# Minibinder design against a bacterial phosphoglycolate phosphatase

The target is a bacterial phosphoglycolate phosphatase, an enzyme that removes the phosphate from 2-phosphoglycolate. Its site runs from a largely hydrophobic pocket (I20, I45, L49, F72), across a polar stretch (R112, D129, D136 to H140), to a helix and loop carrying R152 to H160.

Target sequence: MVNAVVFDFDYTLADSSAGILECIDYALQQMSLPSAPESRMRESIGLTLPKTLTFLTGNEDPGTGAEFTRLFVEHADRIMADHTVLYETAPQVITALRAAGLPLGIVSTKYRYRIEGILRREALLEHFDIIVGGEDVTDHKPHPISLQQALRHLSCPPAHAVYIGDHSVDAEAAGRAGVPFVAVLTGTSGRHHFDTAQCLGILDDLSALPSLLGH

The starting binder has 90 residues and meets the site with helices 2 and 3, the loop between them and its C-terminal tail.

Starting sequence: MSLKERLEKKLEEYEKKLKEEYEEYKKEGVQPDKEIERILKSLKSNLESAVESYVKRSNRYFTDEEKIENFNELFEDYKKVISKPPESVF

The predicted pose of the binder on its target:
Amino acid sequence: MVNAVVFDFDYTLADSSAGILECIDYALQQMSLPSAPESRMRESIGLTLPKTLTFLTGNEDPGTGAEFTRLFVEHADRIMADHTVLYETAPQVITALRAAGLPLGIVSTKYRYRIEGILRREALLEHFDIIVGGEDVTDHKPHPISLQQALRHLSCPPAHAVYIGDHSVDAEAAGRAGVPFVAVLTGTSGRHHFDTAQCLGILDDLSALPSLLGH
Amino acid sequence: MSLKERLEKKLEEYEKKLKEEYEEYKKEGVQPDKEIERILKSLKSNLESAVESYVKRSNRYFTDEEKIENFNELFEDYKKVISKPPESVF
Repeated sequence: MVNAVVFDFDYTLADSSAGILECIDYALQQMSLPSAPESRMRESIGLTLPKTLTFLTGNEDPGTGAEFTRLFVEHADRIMADHTVLYETAPQVITALRAAGLPLGIVSTKYRYRIEGILRREALLEHFDIIVGGEDVTDHKPHPISLQQALRHLSCPPAHAVYIGDHSVDAEAAGRAGVPFVAVLTGTSGRHHFDTAQCLGILDDLSALPSLLGH
Repeated sequence: MSLKERLEKKLEEYEKKLKEEYEEYKKEGVQPDKEIERILKSLKSNLESAVESYVKRSNRYFTDEEKIENFNELFEDYKKVISKPPESVF
């Protein structure tokens, strides 16, 4: 039986893509670098900012990565939260699982202070017992450390938790942490990106999650 | 001493040690100070939340000693974050 539920944030609970794409465009423009195709920018959501620069441009120079990062974060601090929209299914699912008595967590590469600001705006912050964001760990997904920290906070063995995410890095982090995984197809991934033998379920969106967990 | 009292005592100790780690980081001349200060505040808040969770949550999976060990491990992880801040993210 599942005793705790942990969510990814971007493309799982919320669509931050509009804000992220704007910040990428801003940073590339300020650096006089070519714009990137929108589909590539969307694929980068979930990477660290230096890896995003490398993914979009092929440039691995740490100095260039640092400048991109500075410009991105500067702009994101101004506009990211306002351009982040919770999926309409998210409040209902969060509320239903909480009413069922399940502890809830978030594990995301996104900065925790952004996640907290967005959830506070939506009056949903109090439903989460723990949020592990990018500033809380030394290594990011697919490394399992963020999930391991969340489960220590929740006092839950990995096998009795479930991680809900939209990307193969989420599935890999879950596998390495020994945590059952549920995929949602609300990001850039399709069903073929996920190993059906690994997943408890592959859902079109969050709406089926409570039923999948027996609630 | 109750689990709550033991964890609260450790929390006070660990918050102090995280602050000391931050001050050592600053002495090395590594910037930016505002980012690390935000991280320090975030990590202290998470330690406080963990104490509440361990005290509030009854479960058959972890003894009081295992909860304390998990709390010690969180502190050690957070100490590493201060000394080697993570790559920036969205």

All structures and binding outcomes here are predicted by computation, and none is measured. Each design adds swaps to the template, the best binder so far, and is compared with it.

## Design 1: F62V, L74M, V89H, F90M

F62V, L74M, V89H and F90M bring a large predicted loss. In the template, the binder's F90 fills the pocket, V89 lies against target T48 and H140, loop residue F62 covers target S155 to P157, and L74 meets target Q149. Removing both aromatic rings may weaken widely separated anchors, but the variant cannot be placed reliably enough to tell.

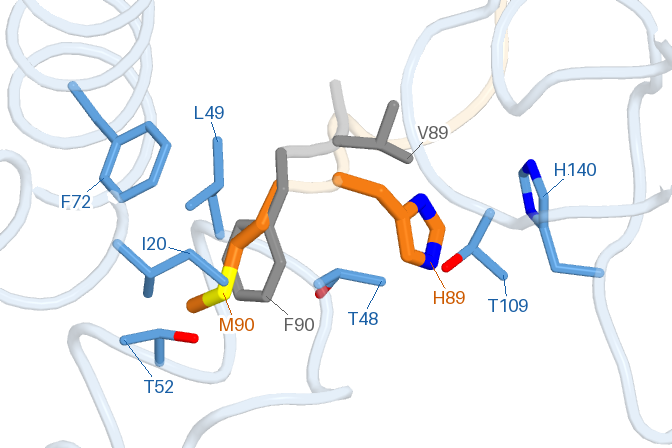
F90M and V89H near target I20, L49, F72 and H140, with old side chains gray, new ones orange and target residues blue. The close-ups each come from a single predicted structure, whose polar contacts are dashed; the description keeps to bonds found in a majority of the models.

## Design 2: S88P, V89T

Predicted affinity increases with S88P and V89T in the tail. P88 keeps the backbone hydrogen bond to target L49 and trades serine's bond to target Y111 for contact with target P50 and T69. T89, shaped like valine but polar, adds hydrogen bonds to the target's T109 backbone and Y111. Proline may also stiffen the tail. This becomes the template.

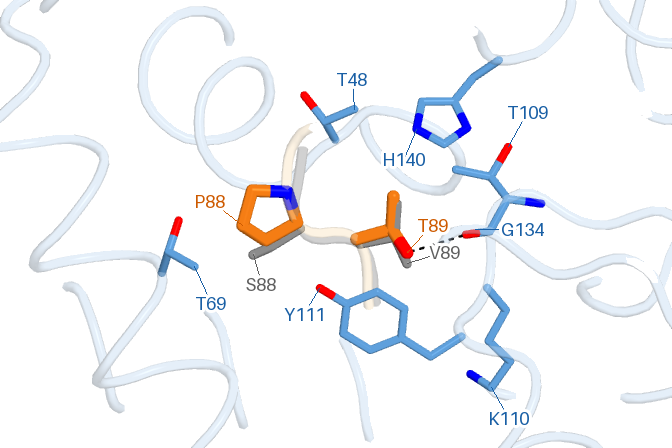
V89T and S88P beside target T48, T69, T109 and Y111.

## Design 3: F62S, N70Y

With F62S and N70Y, predicted affinity decreases. Serine hydrogen-bonds to target S155 but gives up the ring's contact with target C156, and the binder's Y61 loses target P157. On helix 3, Y70 reaches target S155 as well as R152, apparently too little to compensate.

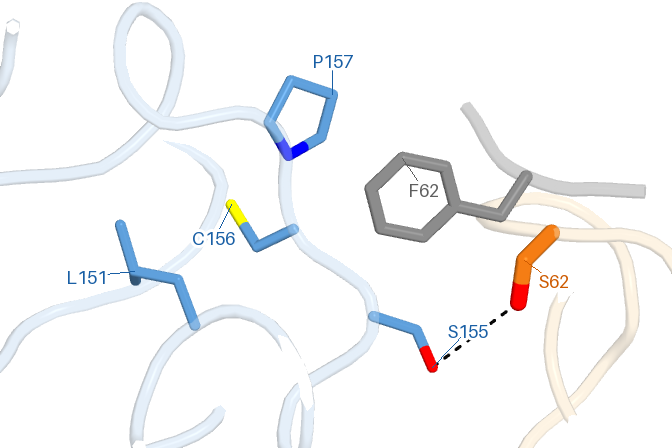
F62S beside target S155, C156 and P157.

## Design 4: D77T, P86N

D77T and P86N give a predicted loss. On helix 3, threonine cannot keep aspartate's salt bridge to target R152 and also drops its hydrogen bond to target Q149. In the tail, N86 bonds to target T138 and H140, but the binder's T89 loses its bond to target Y111. The lost charge pair and a more flexible tail could both contribute.

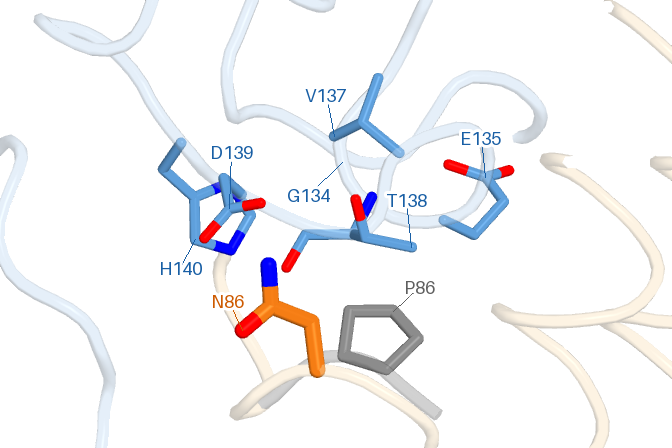
P86N beside target E135, T138 and H140.

## Design 5: Y61L, N70Y, P88S, T89L

Y61L, N70Y, P88S and T89L sharply decrease predicted affinity, leaving the binder's position uncertain. Leucine lacks the hydroxyl groups that suit Y61 to target N3 and T89 to the target's T109 backbone, and P88S undoes the proline. These are plausible costs, though none is isolated.

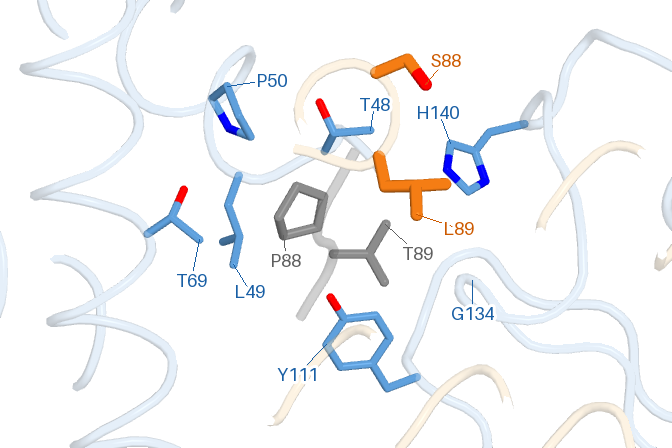
T89L and P88S, laid onto the earlier design's pose, near target T48, L49, P50 and Y111.

## Design 6: A50L, V81A

A large predicted loss follows A50L and V81A. On helix 2, L50 meets only target H153, as alanine does. On helix 3, valine covers target V137 and T138, whereas A81 just grazes T138. Crowding at 50 and a gap at 81 are possible, but the contacts hardly account for so steep a fall.

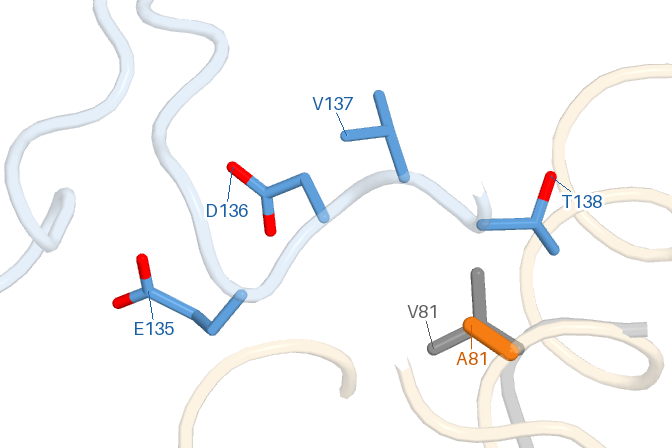
V81A beside target V137 and T138.

## Design 7: N46F, E73S

Predicted affinity decreases with N46F and E73S. On helix 2, phenylalanine turns asparagine's faint contacts into packing against target R112, I130, I131 and D136. On helix 3, however, serine forfeits the salt bridge to target R152, which may outweigh the added surface.

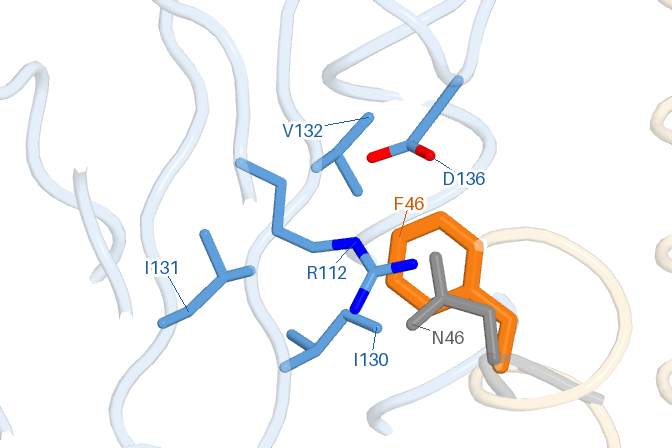
N46F among target R112, I130, I131 and D136.

## Design 8: L43V, R57F

L43V and R57F produce a predicted gain. V43, on helix 2, withdraws from target D136. In the loop, F57 gives up arginine's salt bridge to target D129 and rests against that residue and target P103. A flat ring may suit the proline surface better than a flexible charged chain, though the contacts show no clear cause. Both swaps enter the template.

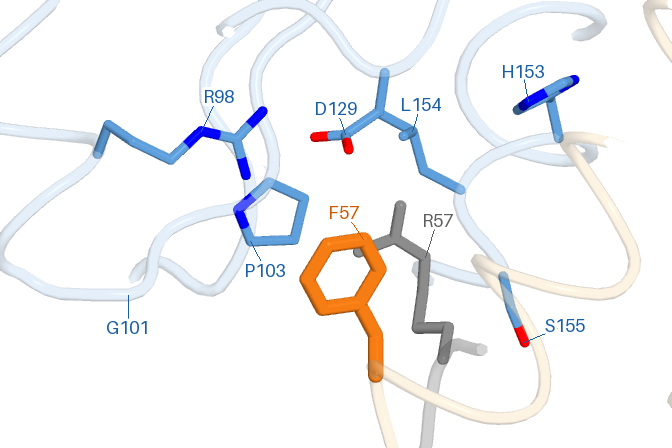
R57F near target P103, D129 and L154.

## Design 9: A50V, S53A

A50V and S53A, both on helix 2, decrease predicted affinity. V50 finds no partner beyond target H153, A53 loses serine's light touch on target D129, and the binder's S49 no longer bonds to that residue's backbone. Branched valine also favors helices less than alanine, which may add to the cost.

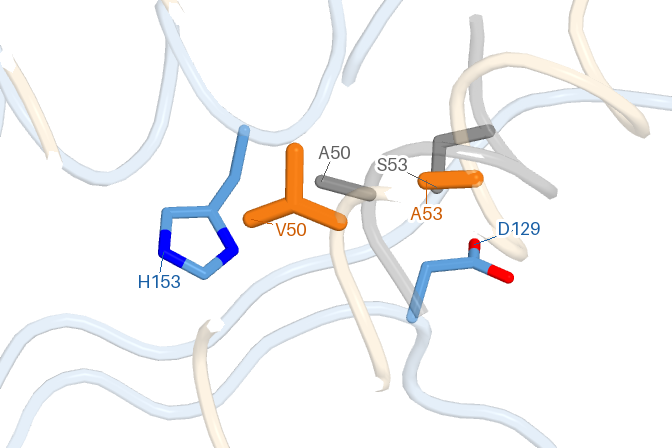
A50V and S53A facing target D129 and H153.

## Design 10: S53N, Y61G, V81A, F90Y

The outcome of S53N, Y61G, V81A and F90Y is a predicted loss. N53 gains hydrogen bonds to the backbone of target D129 and H153, and Y90 to that of target S44 and G46. Glycine, though, abandons Y61's hold on target N3, P157 and H160, while A81 retains only target V137. The two truncations probably cost more than the new bonds return.

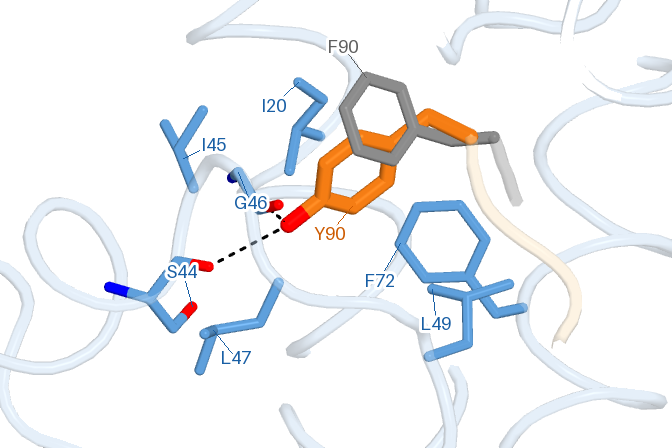
F90Y among target I20, S44, G46, L49 and F72.

## Design 11: I39V, N46L, S53N, F90Y

Predicted affinity increases with I39V, N46L, S53N and F90Y. Position 39 has no lasting contact before or after, while L46 settles against target R112. Longer than serine, N53 reaches the backbone of target D129 and H153. Y90 keeps a ring in the pocket and adds a hydroxyl, bonding to the backbone of target S44 and G46. These last two swaps also appear in design 10, suggesting that the truncations caused that loss. All four join the template.

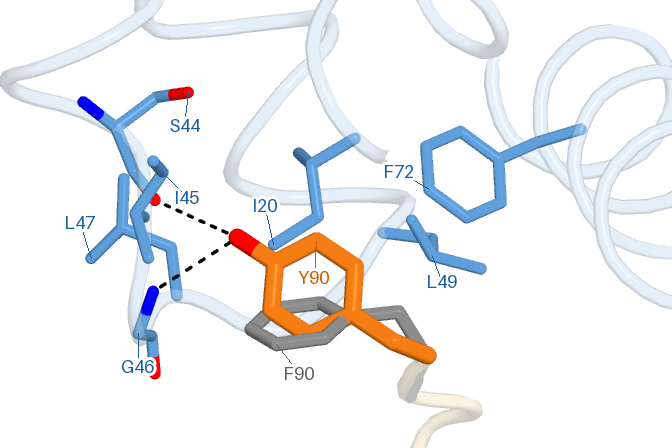
F90Y beside target S44, I45, G46 and F72.

## Design 12: F57I, V81Q

F57I and V81Q lead to a predicted loss. I57 meets the same target residues as the ring: P103, D129 and L154. Q81 leaves target V137 and T138 to hydrogen-bond with the target's D136 backbone, perhaps a poor trade for valine's close nonpolar fit.

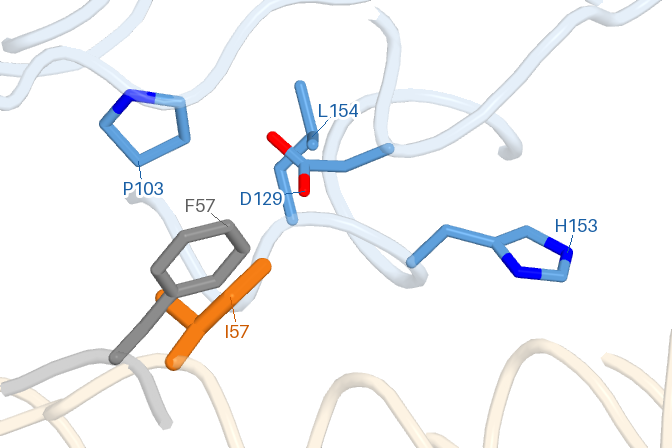
F57I against target P103, D129 and L154.

## Design 13: N70F, V81A

With N70F and V81A, predicted affinity decreases. F70 lies against target R152, as asparagine does, and gains no new partner. A81 loses target T138, again hinting that alanine is too small here.

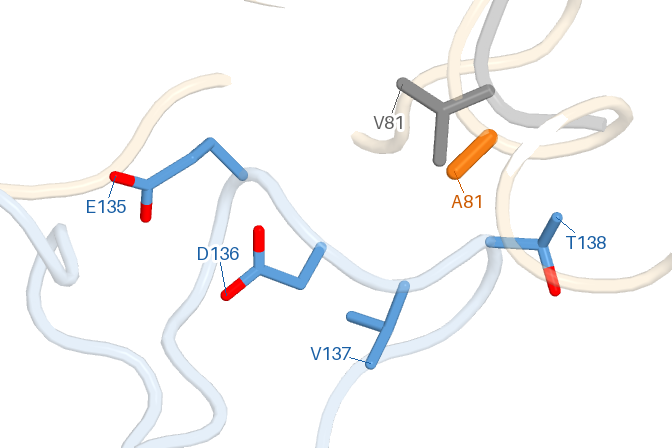
V81A near target D136, V137 and T138.

## Design 14: L46W, D77T

L46W and D77T cause a large predicted loss. Tryptophan spreads from target R112 onto I130, D136 and H153. T77 contacts target I145 and Q149, but the binder's salt bridges to target R152 vanish from both 77 and 73. The bulky ring may also wedge the surfaces apart.

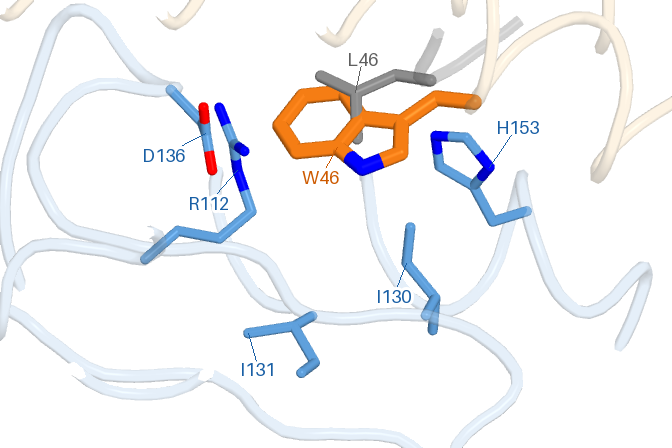
L46W among target R112, I130, D136 and H153.

## Design 15: L46H, E87K

Predicted affinity decreases steeply with L46H and E87K. H46 hydrogen-bonds to target R112 and the I131 backbone, but burying a polar ring can be costly. The charge reversal at 87 removes bonds to target T48 and H140, and the binder's P86 and P88 also shed contacts, suggesting a loosened tail.

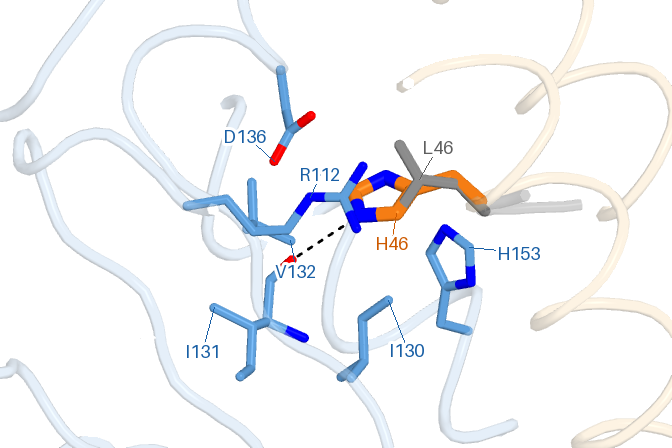
L46H near target R112, I131 and D136.

## Design 16: L46M, L74M

L46M and L74M leave predicted affinity essentially unchanged, and the template stays. M46 keeps target R112 and adds I130, while M74 remains against target R152 and H153. Flexible and nonpolar, methionine seems a fair substitute for leucine.

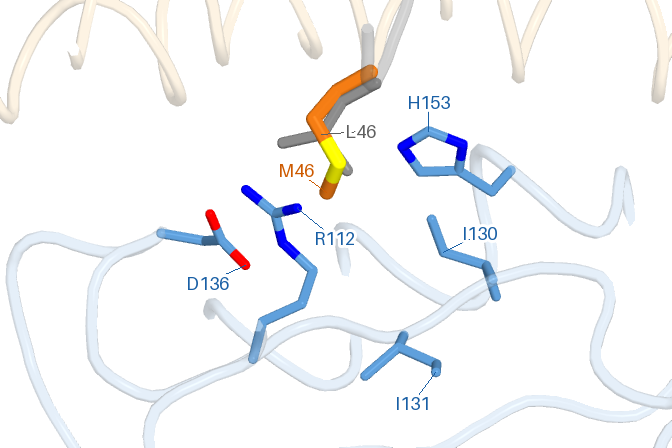
L46M beside target R112 and I130.

## Design 17: N53K, F57W

N53K and F57W give a large predicted loss. K53 touches target D129 but loses asparagine's backbone bonds, and the binder's K56 loses its salt bridge to D129. W57 adds bulk without new partners, so crowding is a plausible further cost.

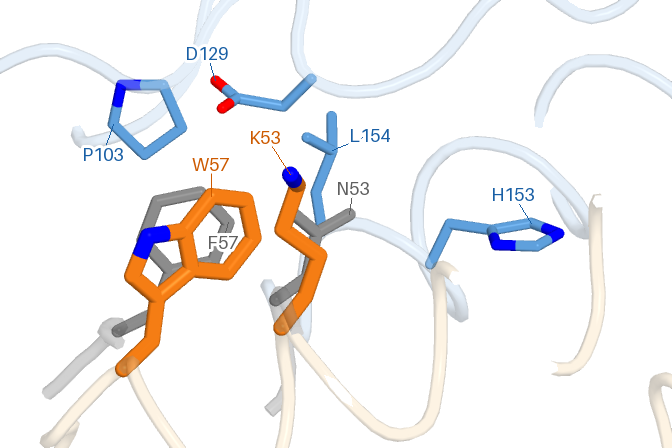
F57W and N53K near target P103, D129 and H153.

## Design 18: E73A, P86K

A predicted loss accompanies E73A and P86K. Alanine still touches target R152 but cannot form a salt bridge. K86 leaves the target's V137, T138 and H140 for E135, without pairing charges, and probably makes the tail less rigid.

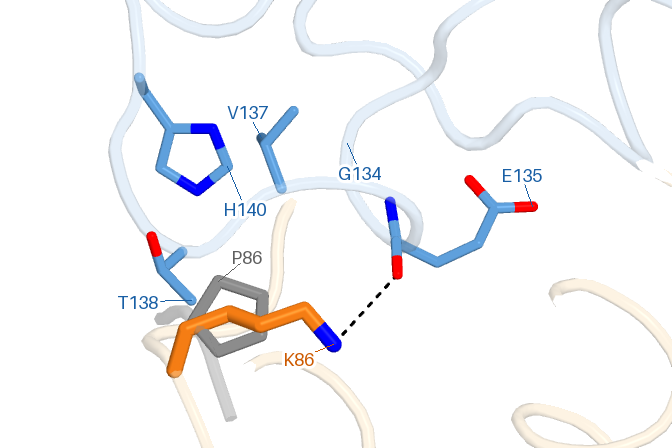
P86K near target E135, V137, T138 and H140.

## What the target wants from a binder

Design 11 is best overall, a large predicted gain over the start with a confidently modelled interface. It carries I39V, L43V, N46L, S53N, R57F, S88P, V89T and F90Y.

Final sequence: MSLKERLEKKLEEYEKKLKEEYEEYKKEGVQPDKEIERVLKSVKSLLESAVENYVKFSNRYFTDEEKIENFNELFEDYKKVISKPPEPTY

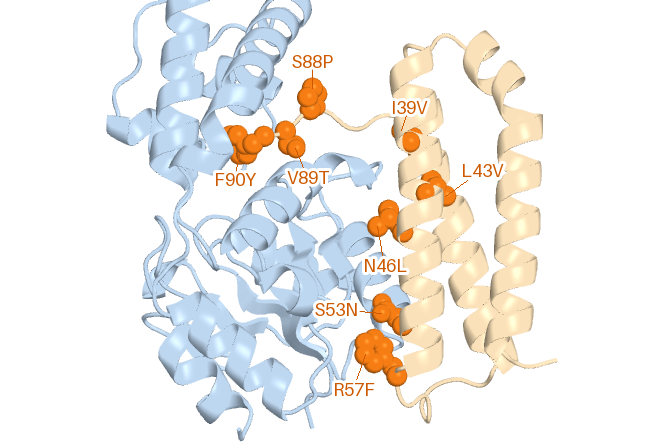
The final complex, with the target pale blue, the binder pale orange and side chains that differ from the start as orange spheres.

Because swaps come in groups, single-position preferences are inferences. In the binder's tail, the predictions favor prolines at 86 and 88, glutamate at 87 for target T48, threonine at 89, and tyrosine at 90 to fill the pocket and bond to its backbone.

On helix 2, they favor leucine or methionine at 46, alanine at 50, and asparagine at 53 for the backbone of target D129 and H153. The loop does best with F57, Y61 and F62 covering the target's P103 and S155 to H160. On helix 3, acidic E73 and D77 pair with target R152, and compact V81 covers target V137 and T138.

The predictions disfavor removing those acids, shrinking the loop aromatics or V81, placing rings at 46 or 70, and putting lysine at 53, 86 or 87. Extra contacts from a bigger side chain often fail to bring a predicted gain.